# A helical minibinder against a universal stress protein

The starting design is an 83-residue minibinder that lays its first helix across a universal stress protein from *Dialister*. Every structure and binding effect described here is computed, not measured.

Target: MEIKKILVPVDGSDASKRAFKMAIDVAKVHGAKLVVTCIADVSEAAYPIMGVTLDKNGFINIKAKAERLLAALKEEIPIELDYEEIVETGVPGAAITEIVEQQGIDMVVIGNSGKGAVSSFVMGSVSQYVIHHVKCPVLVVK

Starting design: SEQEKEDAENQDFLESTFRYLRQLMAVLLDVKDAKKRKKLRQEISFLIELIKKLGREHKFDEDTLKKAKALVKKGEKFLKENQ

The two are predicted to dock like this:
């Protein structure tokens, strides 16, 4: 298998930042394109059944927050590294799985936990979903 | 123009609801806990109705409305098949 595209999902957590830095190193070693994604999770802004309404303004706000997070990480990407950024709203694990298929991702580099994690001992629901559903290698960074 | 910006925002929002509905259906297939399944089914049902509402409230081209109707039909069938 030749690794040409590496996906690294980020959510602002310390675990995702470590995964991001590892993904840069792996991409450099393979001469691969780095695809950095942030999934704007609706549960942070609106979750319909709990009485919270998903509306256009809420959608715009969570998307803008994800864009700012990626913009802050851009300075850490080496100038010689080919890269792309993807911001989408969605359900993180399922959205990441779809990106892997749609973009032809050869490897996912992901943190073992995300925002709001209370214990590093337990792998987060997003990384668990990704490991079970993507068909490419997954590097879990602790 | 303001209208072109408004139309683009409405299109992006509608397409976001398509992704959410598709992704919630995929997640439900993994969930075994009855309370979580019921909550997810309610969320899926809400998105189906939201897509119908948005299609009535705003002007979209025929291809977009066709996609919305097809996804609504798929979502309704999914709820019947995944109690």
């Amino acid at each position: 298998m030749e690794i040409k595209k590496i996906l690294v999902p980020v959510d602002g957590s310390d675990a995702s930042k470590r995964a991001f830095k590892m993904a840069i190193d792996v991409a450099k070693v393979h001469g691969a394109k780095l695809v950095v994604t942030c999934i704007a999770d609706v549960s942070e802004a609106a979750y319909p059944i709990m009485g919270v309404t998903l509306d256009k303004n809420g959608f715009i706000n969570i998307k803008a927050k994800a864009e700012r997070l990626l913009a802050a990480l851009k300075e850490e990407i080496p100038i010689e590294l080919d890269y792309e950024e993807i911001v989408e709203t969605g359900v993180p694990g399922a959205a990441i799985t779809e990106i892997v298929e749609q973009q032809g991702i050869d490897m996912v580099v992901i943190g073992n936990s995300g925002k709001g994690a209370v214990s590093s001992f337990v792998m987060g629901s997003v990384s668990q979903y990704v490991i079970h559903h993507v068909k490419c290698p997954v590097l879990v960074v602790k | 123009s303001e209208q072109e910006k408004e139309d683009a925002e409405n299109q992006d929002f509608l397409e976001s609801t398509f992704r959410y509905l598709r992704q919630l259906m995929a997640v439900l297939l993994d969930v075994k806990d009855a309370k979580k399944r019921k909550k997810l089914r309610q969320e899926i049902s809400f998105l189906i109705e939201l897509i119908k509402k948005l299609g009535r409230e705003h002007k979209f081209d025929e291809d977009t409305l066709k996609k919305a109707k097809a996804l609504v039909k798929k979502g309704e069938k999914f709820l019947k098949e995944n109690q």

At one end of this helix, binder E6, E9 and N10 surround target K56, while binder F13 rests against target L54, D55, K56 and F59. In the middle, binder R19, Y20, Q23 and L24 cover the target's T89 to V91 stretch, and binder R22 pairs with target E98. At the far end, binder V27 and D30 reach target Y129 and H133. Each trial alters the working design, the best variant so far, and is compared with it.

## The middle and far end of the interface

Trial 1 makes the swaps Y20L/E43Q. Binder Y20 lies against target V42, L54, T89, G90 and V91, while binder E43, on the second helix, has no steady partner. The variant ranks better and becomes the working design. The leucine keeps only target V42 and G90, but the glutamine hydrogen-bonds to the backbone of target S43 and meets target Y47. Binder K39 and Q42 also engage target E44 and Y47, respectively. Recruiting the second helix may explain the gain, though neither swap is tested alone.

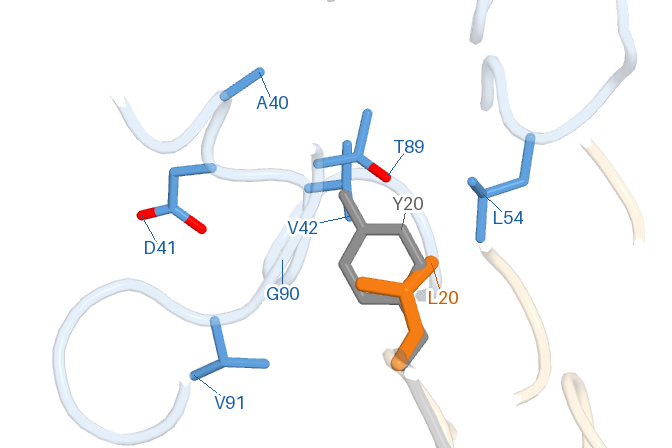
Y20L, with the old side chain in gray, the new one in orange, and target residues including V42, L54 and G90 in blue. In every panel, a dashed line is a polar contact in that particular model; the discussion ignores those that don't recur across predictions.

Trial 2, D30V, replaces an aspartate that hydrogen-bonds to target H133. The swap is predicted to impair binding. Valine still touches the histidine but cannot accept a hydrogen bond, which suggests that the polar contact matters here.

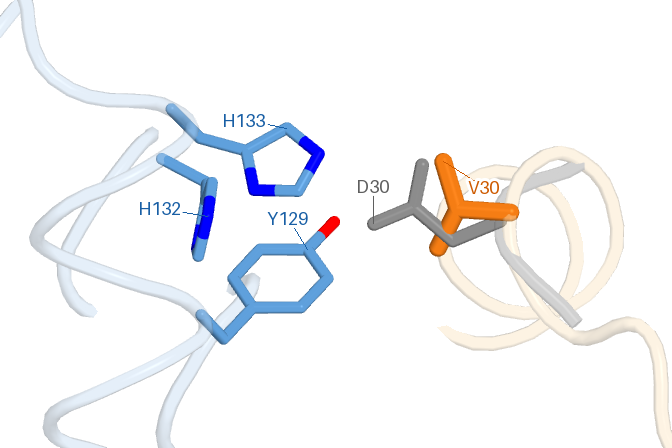
D30V beside target Y129, H132 and H133.

In trial 3, R22H/K39E changes two basic residues. Binder R22 forms a salt bridge with target E98, and binder K39 forms one with target E44 while leaning on target Y47. The result is a poorer predicted binder. Neither replacement holds a steady contact, and binder R19 loses its hydrogen bonds to target T89. Removing positive charge opposite acidic residues is the likely cost.

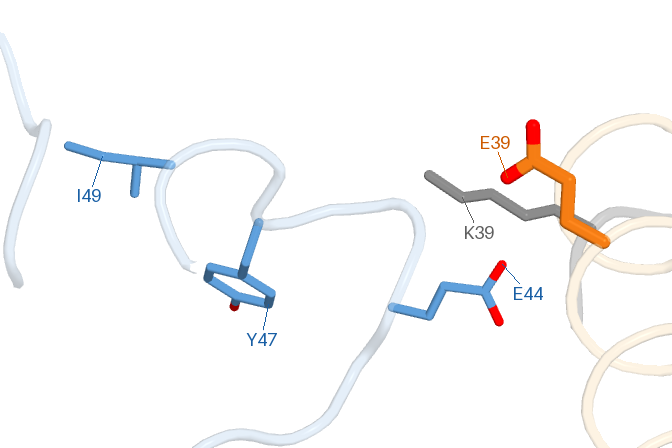
K39E near target E44, Y47 and I49.

Trial 4, R22Y/K39L, gives the same partners of target E98 and E44 bulky, uncharged side chains. It ranks worse. Neither new residue settles on the target, and binder Q42 leaves target Y47. Since no negative charge is added this time, losing the salt bridges may be harmful enough without any repulsion.

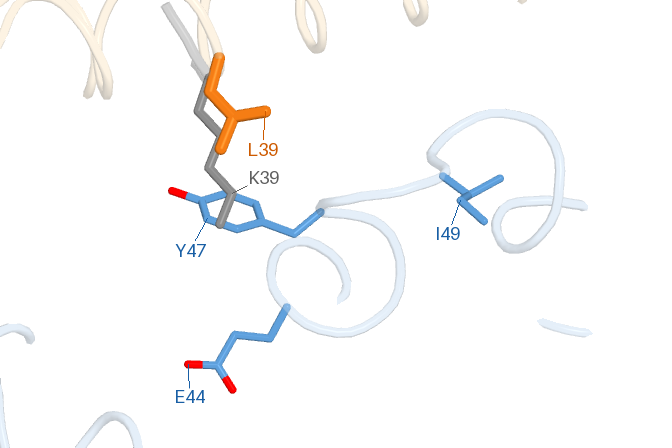
K39L with target E44, Y47 and I49.

Trial 5, R22A/L47P, shortens the arginine paired with target E98 and replaces a leucine that grazes target L54. Predicted binding is impaired. Neither position retains a steady contact, and proline, which lacks a backbone amide hydrogen, may also distort the second helix. The two effects cannot be separated.

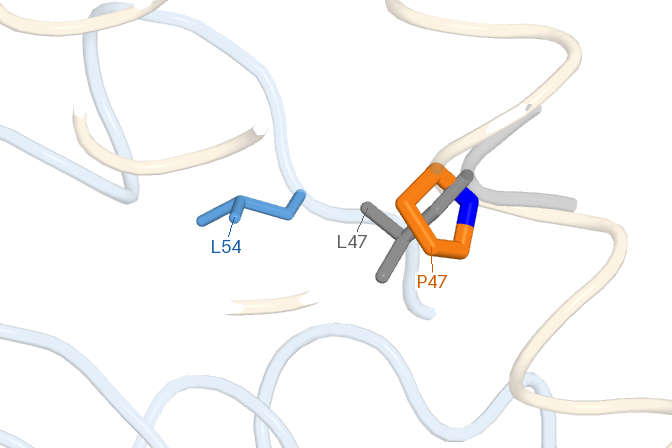
L47P next to target L54.

## Around target L54, K56 and F59

The working design still carries only Y20L/E43Q. Trial 6, F13L, replaces the ring that lies across target L54, D55, K56 and F59. The variant ranks far worse. Leucine no longer reaches target L54, and neighboring binder D12 loses target F59 and K63. A broad, flat ring apparently fills this site in a way that a smaller branched chain cannot.

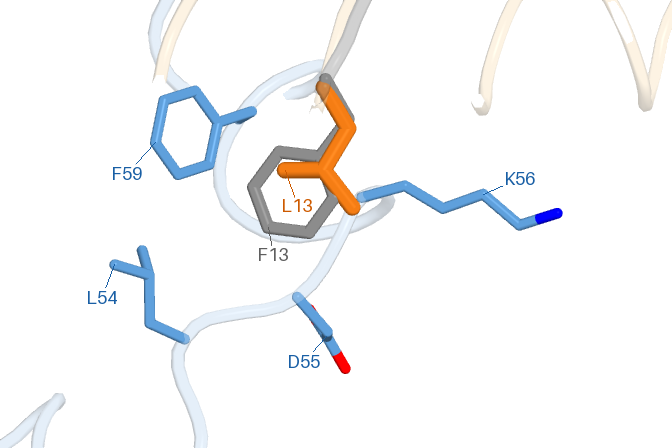
F13L among target L54, D55, K56 and F59.

Trial 7, L20F, enlarges a residue that touches target V42 and G90. The ranking is about the same, and leucine stays. Phenylalanine adds target L54 and T89, but binder K39 loses its salt bridge to target E44 and binder Q42 its hydrogen bond to target Y47. Gains in local packing may be offset by losses elsewhere.

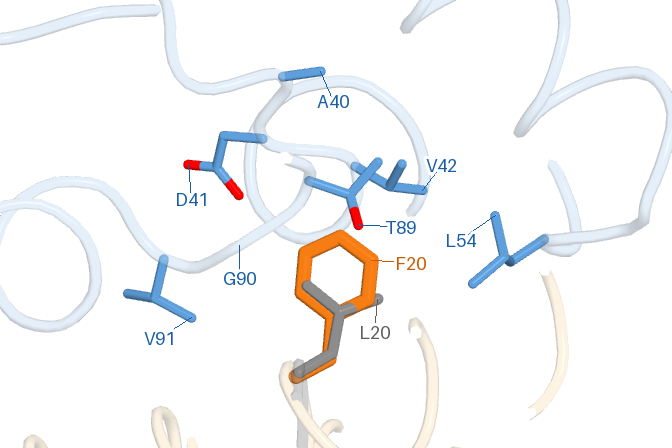
L20F with target V42, L54, T89 and G90.

Trial 8, F13Y/Q42L, adds a hydroxyl to the ring beside target L54 and F59 and replaces a glutamine hydrogen-bonded to target Y47. Predicted binding is essentially unchanged, so neither swap is kept. Tyrosine retains target D55, K56 and F59 and hydrogen-bonds to the backbone of target L54, while the leucine turns to target I49. Binder position 13 seems to tolerate another aromatic ring, although the swaps could be cancelling each other.

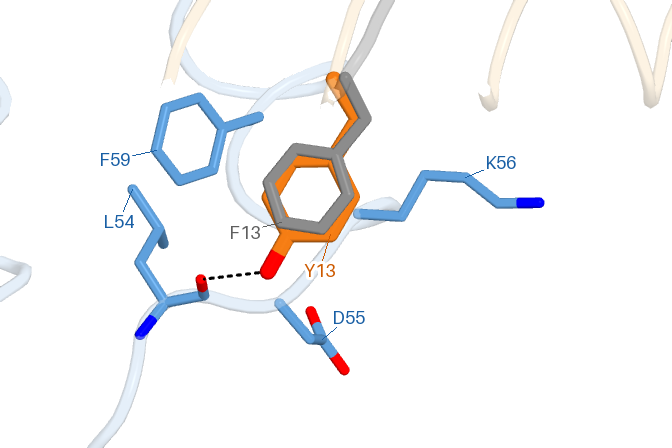
F13Y among target L54, D55, K56 and F59.

Trial 9 is D12L/Q42F. Binder D12 touches target F59 and pairs with target K63, and binder Q42 hydrogen-bonds to target Y47. This variant is a poorer predicted binder. The leucine only brushes target F59, and the phenylalanine meets target Y47 without a hydrogen bond. The added hydrophobic surface probably fails to repay the lost polar contacts.

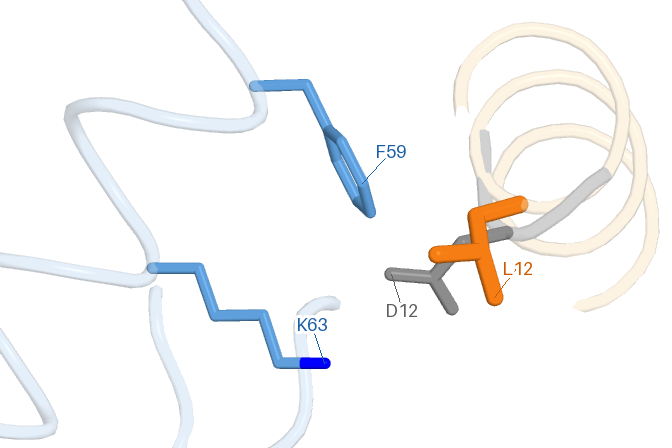
D12L beside target F59 and K63.

In trial 10, S16D/R22I replaces a serine that touches target F59 and hydrogen-bonds to target T89, along with the arginine facing target E98. It ranks worse. The aspartate pairs with target K63, but binder D12 loses that same partner, and the isoleucine finds none. The new salt bridge thus seems merely to displace an existing one, while the link to target E98 is forfeited.

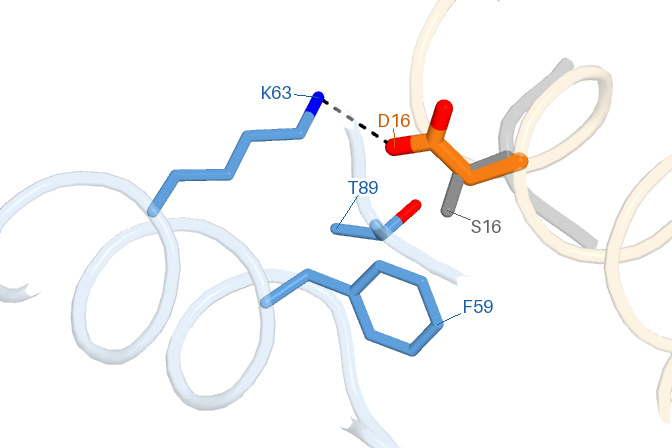
S16D with target F59, K63 and T89.

Trial 11, E9Y, changes a glutamate that lies along target K56 and I60 and forms a salt bridge with the lysine. The swap is predicted to impair binding severely. Tyrosine touches both residues but offers no negative charge, so charge pairing appears to be the main contribution of this position.

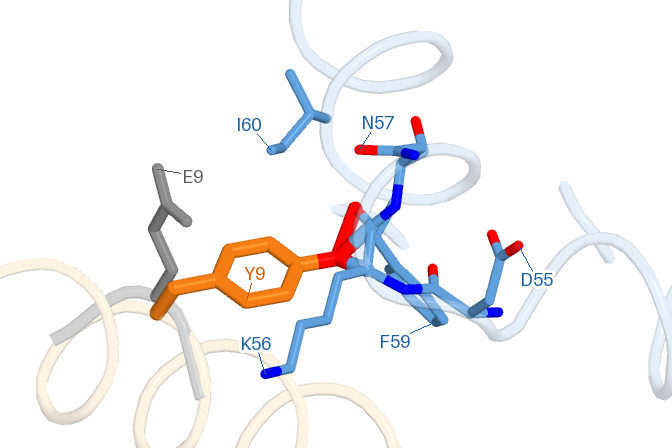
E9Y near target K56, F59 and I60.

Trial 12, E6W/E9W, puts tryptophan in place of both glutamates paired with target K56. The result is a far poorer predicted binder. Its placement on the target is too uncertain for new contacts to be described. The lost charge is a plausible cause, as is the added bulk.

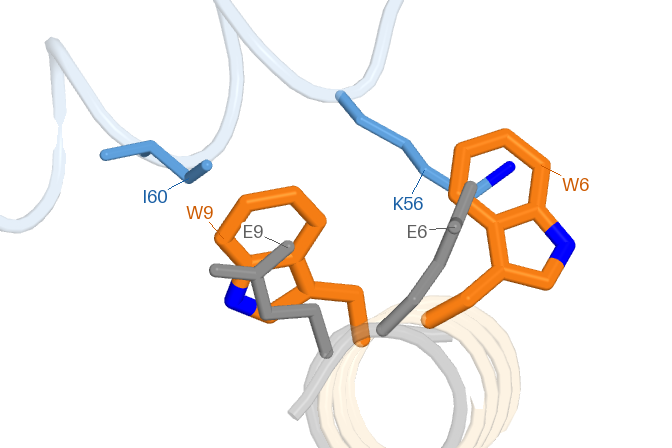
E6W/E9W with target K56 and I60.

Trial 13, S16G, removes the side chain that touches target F59 and hydrogen-bonds to target T89. The variant ranks better, and S16G joins Y20L/E43Q in the working design. Glycine only skims those residues and usually destabilizes a helix. The contacts do not explain this improvement.

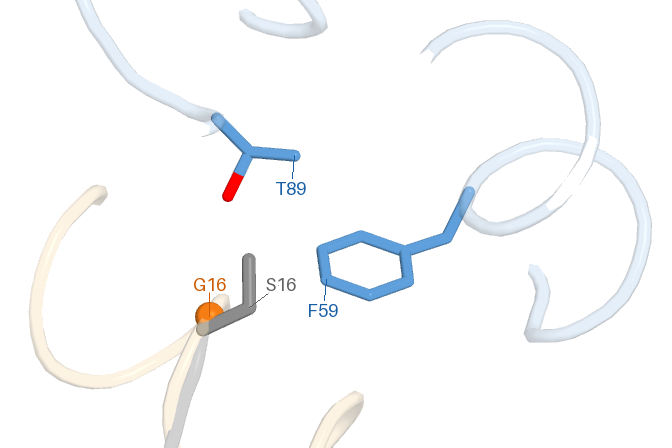
S16G beside target F59 and T89.

## The target's V42 to L54 loop and its neighbors

Trial 14, Q43N, shortens a glutamine that hydrogen-bonds to the backbone of target S43 and rests on target Y47. It is predicted to impair binding. Asparagine keeps the tyrosine contact but loses the hydrogen bond, and binder K39 lets go of target E44 and Y47. Both side chains end in an amide, so the likely difference is reach.

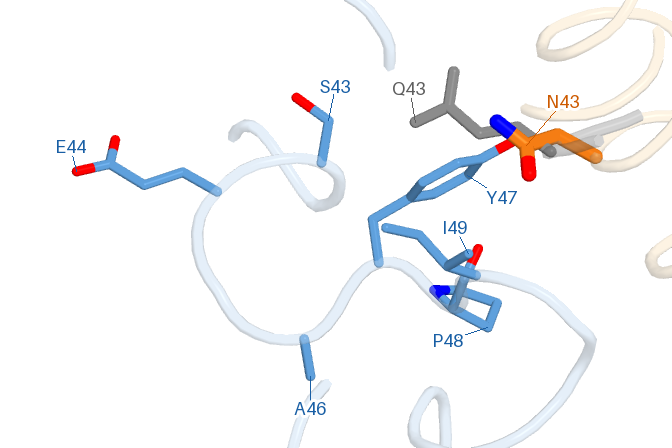
Q43N with target S43, E44 and Y47.

Trial 15 is L24K/F46Y. Binder L24 touches target V91, and binder F46 sits against target A46 and P48. The pair makes a better predicted binder and is carried forward. Lysine keeps target V91 and hydrogen-bonds to the backbone of target S43, while tyrosine extends the ring's contacts to target T53. Binder Q43 gains a hydrogen bond to the backbone of target A45. Each swap adds a polar tip while preserving packing, which may suit a loop with exposed backbone, but their shares are unknown.

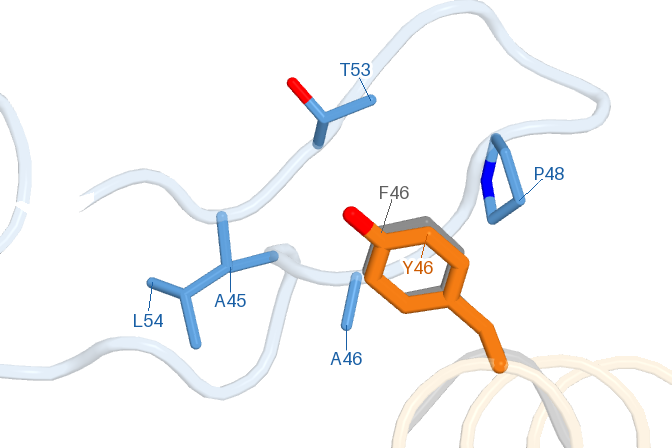
F46Y near target A46, P48 and T53.

Trial 16, A34P/Y46F, changes an alanine with no steady target contact and strips the hydroxyl from the ring lying against target A46, P48 and T53. The variant ranks far worse. Phenylalanine holds only target P48, and binder Q43 loses its bond to target A45. This fits a role for the hydroxyl, but proline may also disturb the second helix.

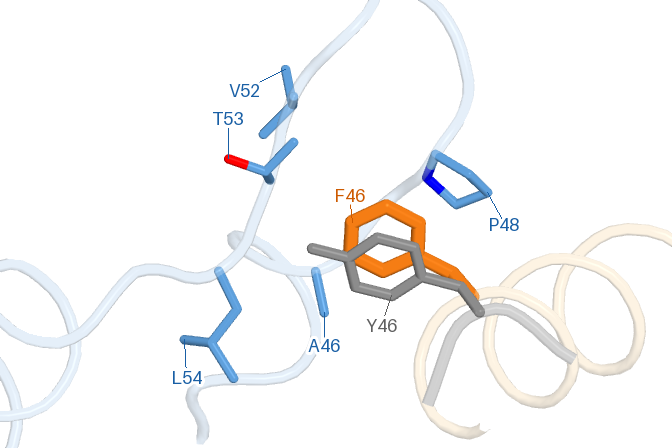
Y46F with target A46, P48 and T53.

In trial 17, L20I/L50I reshapes the leucines that touch target V42 and L54, respectively. The result is a poorer predicted binder. Binder I20 adds target T89, but binder I50 scarcely reaches target L54, and binder K39 and Q42 slip off target Y47. Isoleucine branches closer to the backbone, which may alter how the helices sit against the loop.

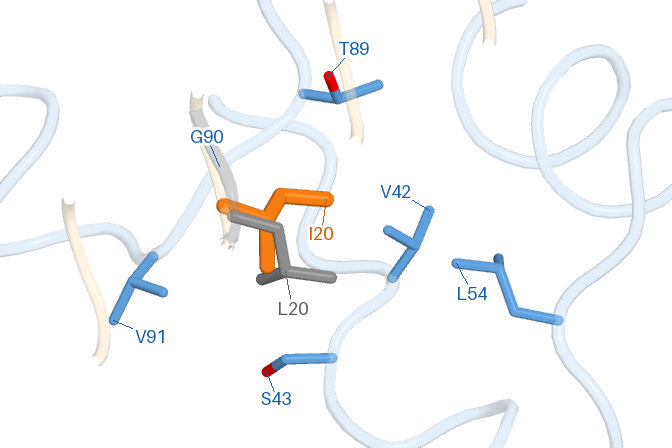
L20I among target V42, L54 and T89.

Trial 18 is D12N/Q23N. Binder D12 now only grazes target F59 and K63. Binder Q23 nestles among target V91, A94, A95 and E98, hydrogen-bonding to the valine's backbone and to the glutamate. The variant ranks worse. Binder N12 remains peripheral, while binder N23 keeps the backbone bond but loses target E98. Binder R19 and K24 also lose their bonds to the target backbone. The shorter amide probably cannot span the site, though its effect is not isolated.

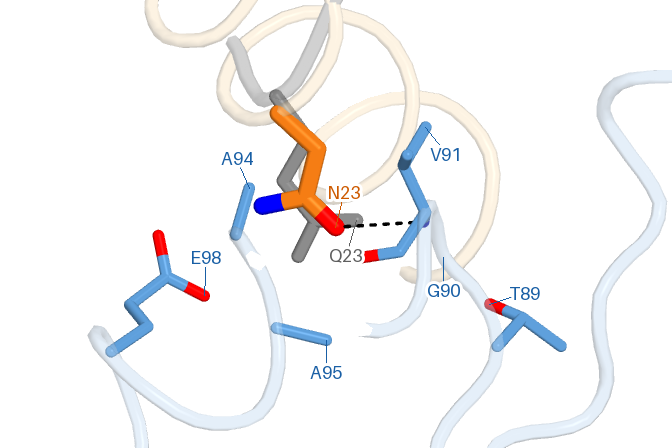
Q23N with target V91, A94, A95 and E98.

## The interface as a whole

The best design is that of trial 15, carrying S16G/Y20L/L24K/E43Q/F46Y. It ranks far better than the start, and its interface is predicted with confidence.

Final design: SEQEKEDAENQDFLEGTFRLLRQKMAVLLDVKDAKKRKKLRQQISYLIELIKKLGREHKFDEDTLKKAKALVKKGEKFLKENQ

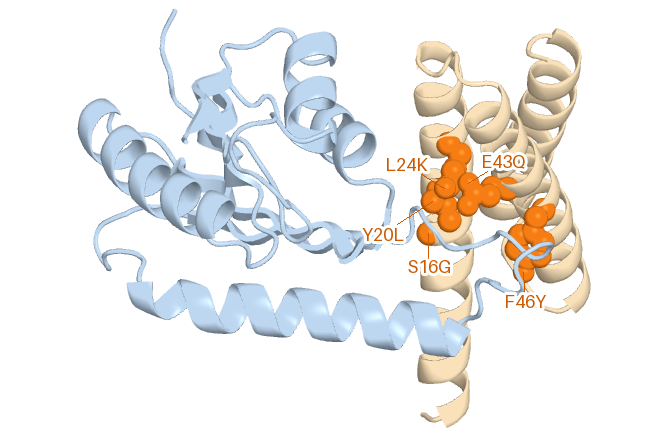
The final complex, with the target in pale blue, the binder in pale orange and the side chains that differ from the start as orange spheres.

On the binder's first helix, the predictions favor acidic residues facing target K56, most clearly at position 9, and an aromatic ring at 13. They prefer glycine to serine at 16, accept leucine or phenylalanine at 20, and favor a hydrogen-bonding partner for target H133 at 30. Combined swaps also point, less directly, to arginine at 22 and glutamine at 23 for target E98, and to lysine at 24 for the backbone of target S43.

On the second helix, the predictions favor side chains that both pack against the target loop and offer it polar groups: glutamine at 43 and, on the evidence of paired swaps, lysine at 39 and tyrosine at 46. They disfavor trading salt bridges for hydrophobic bulk, shortening the glutamines at 23 and 43 and, probably, placing proline in the second helix.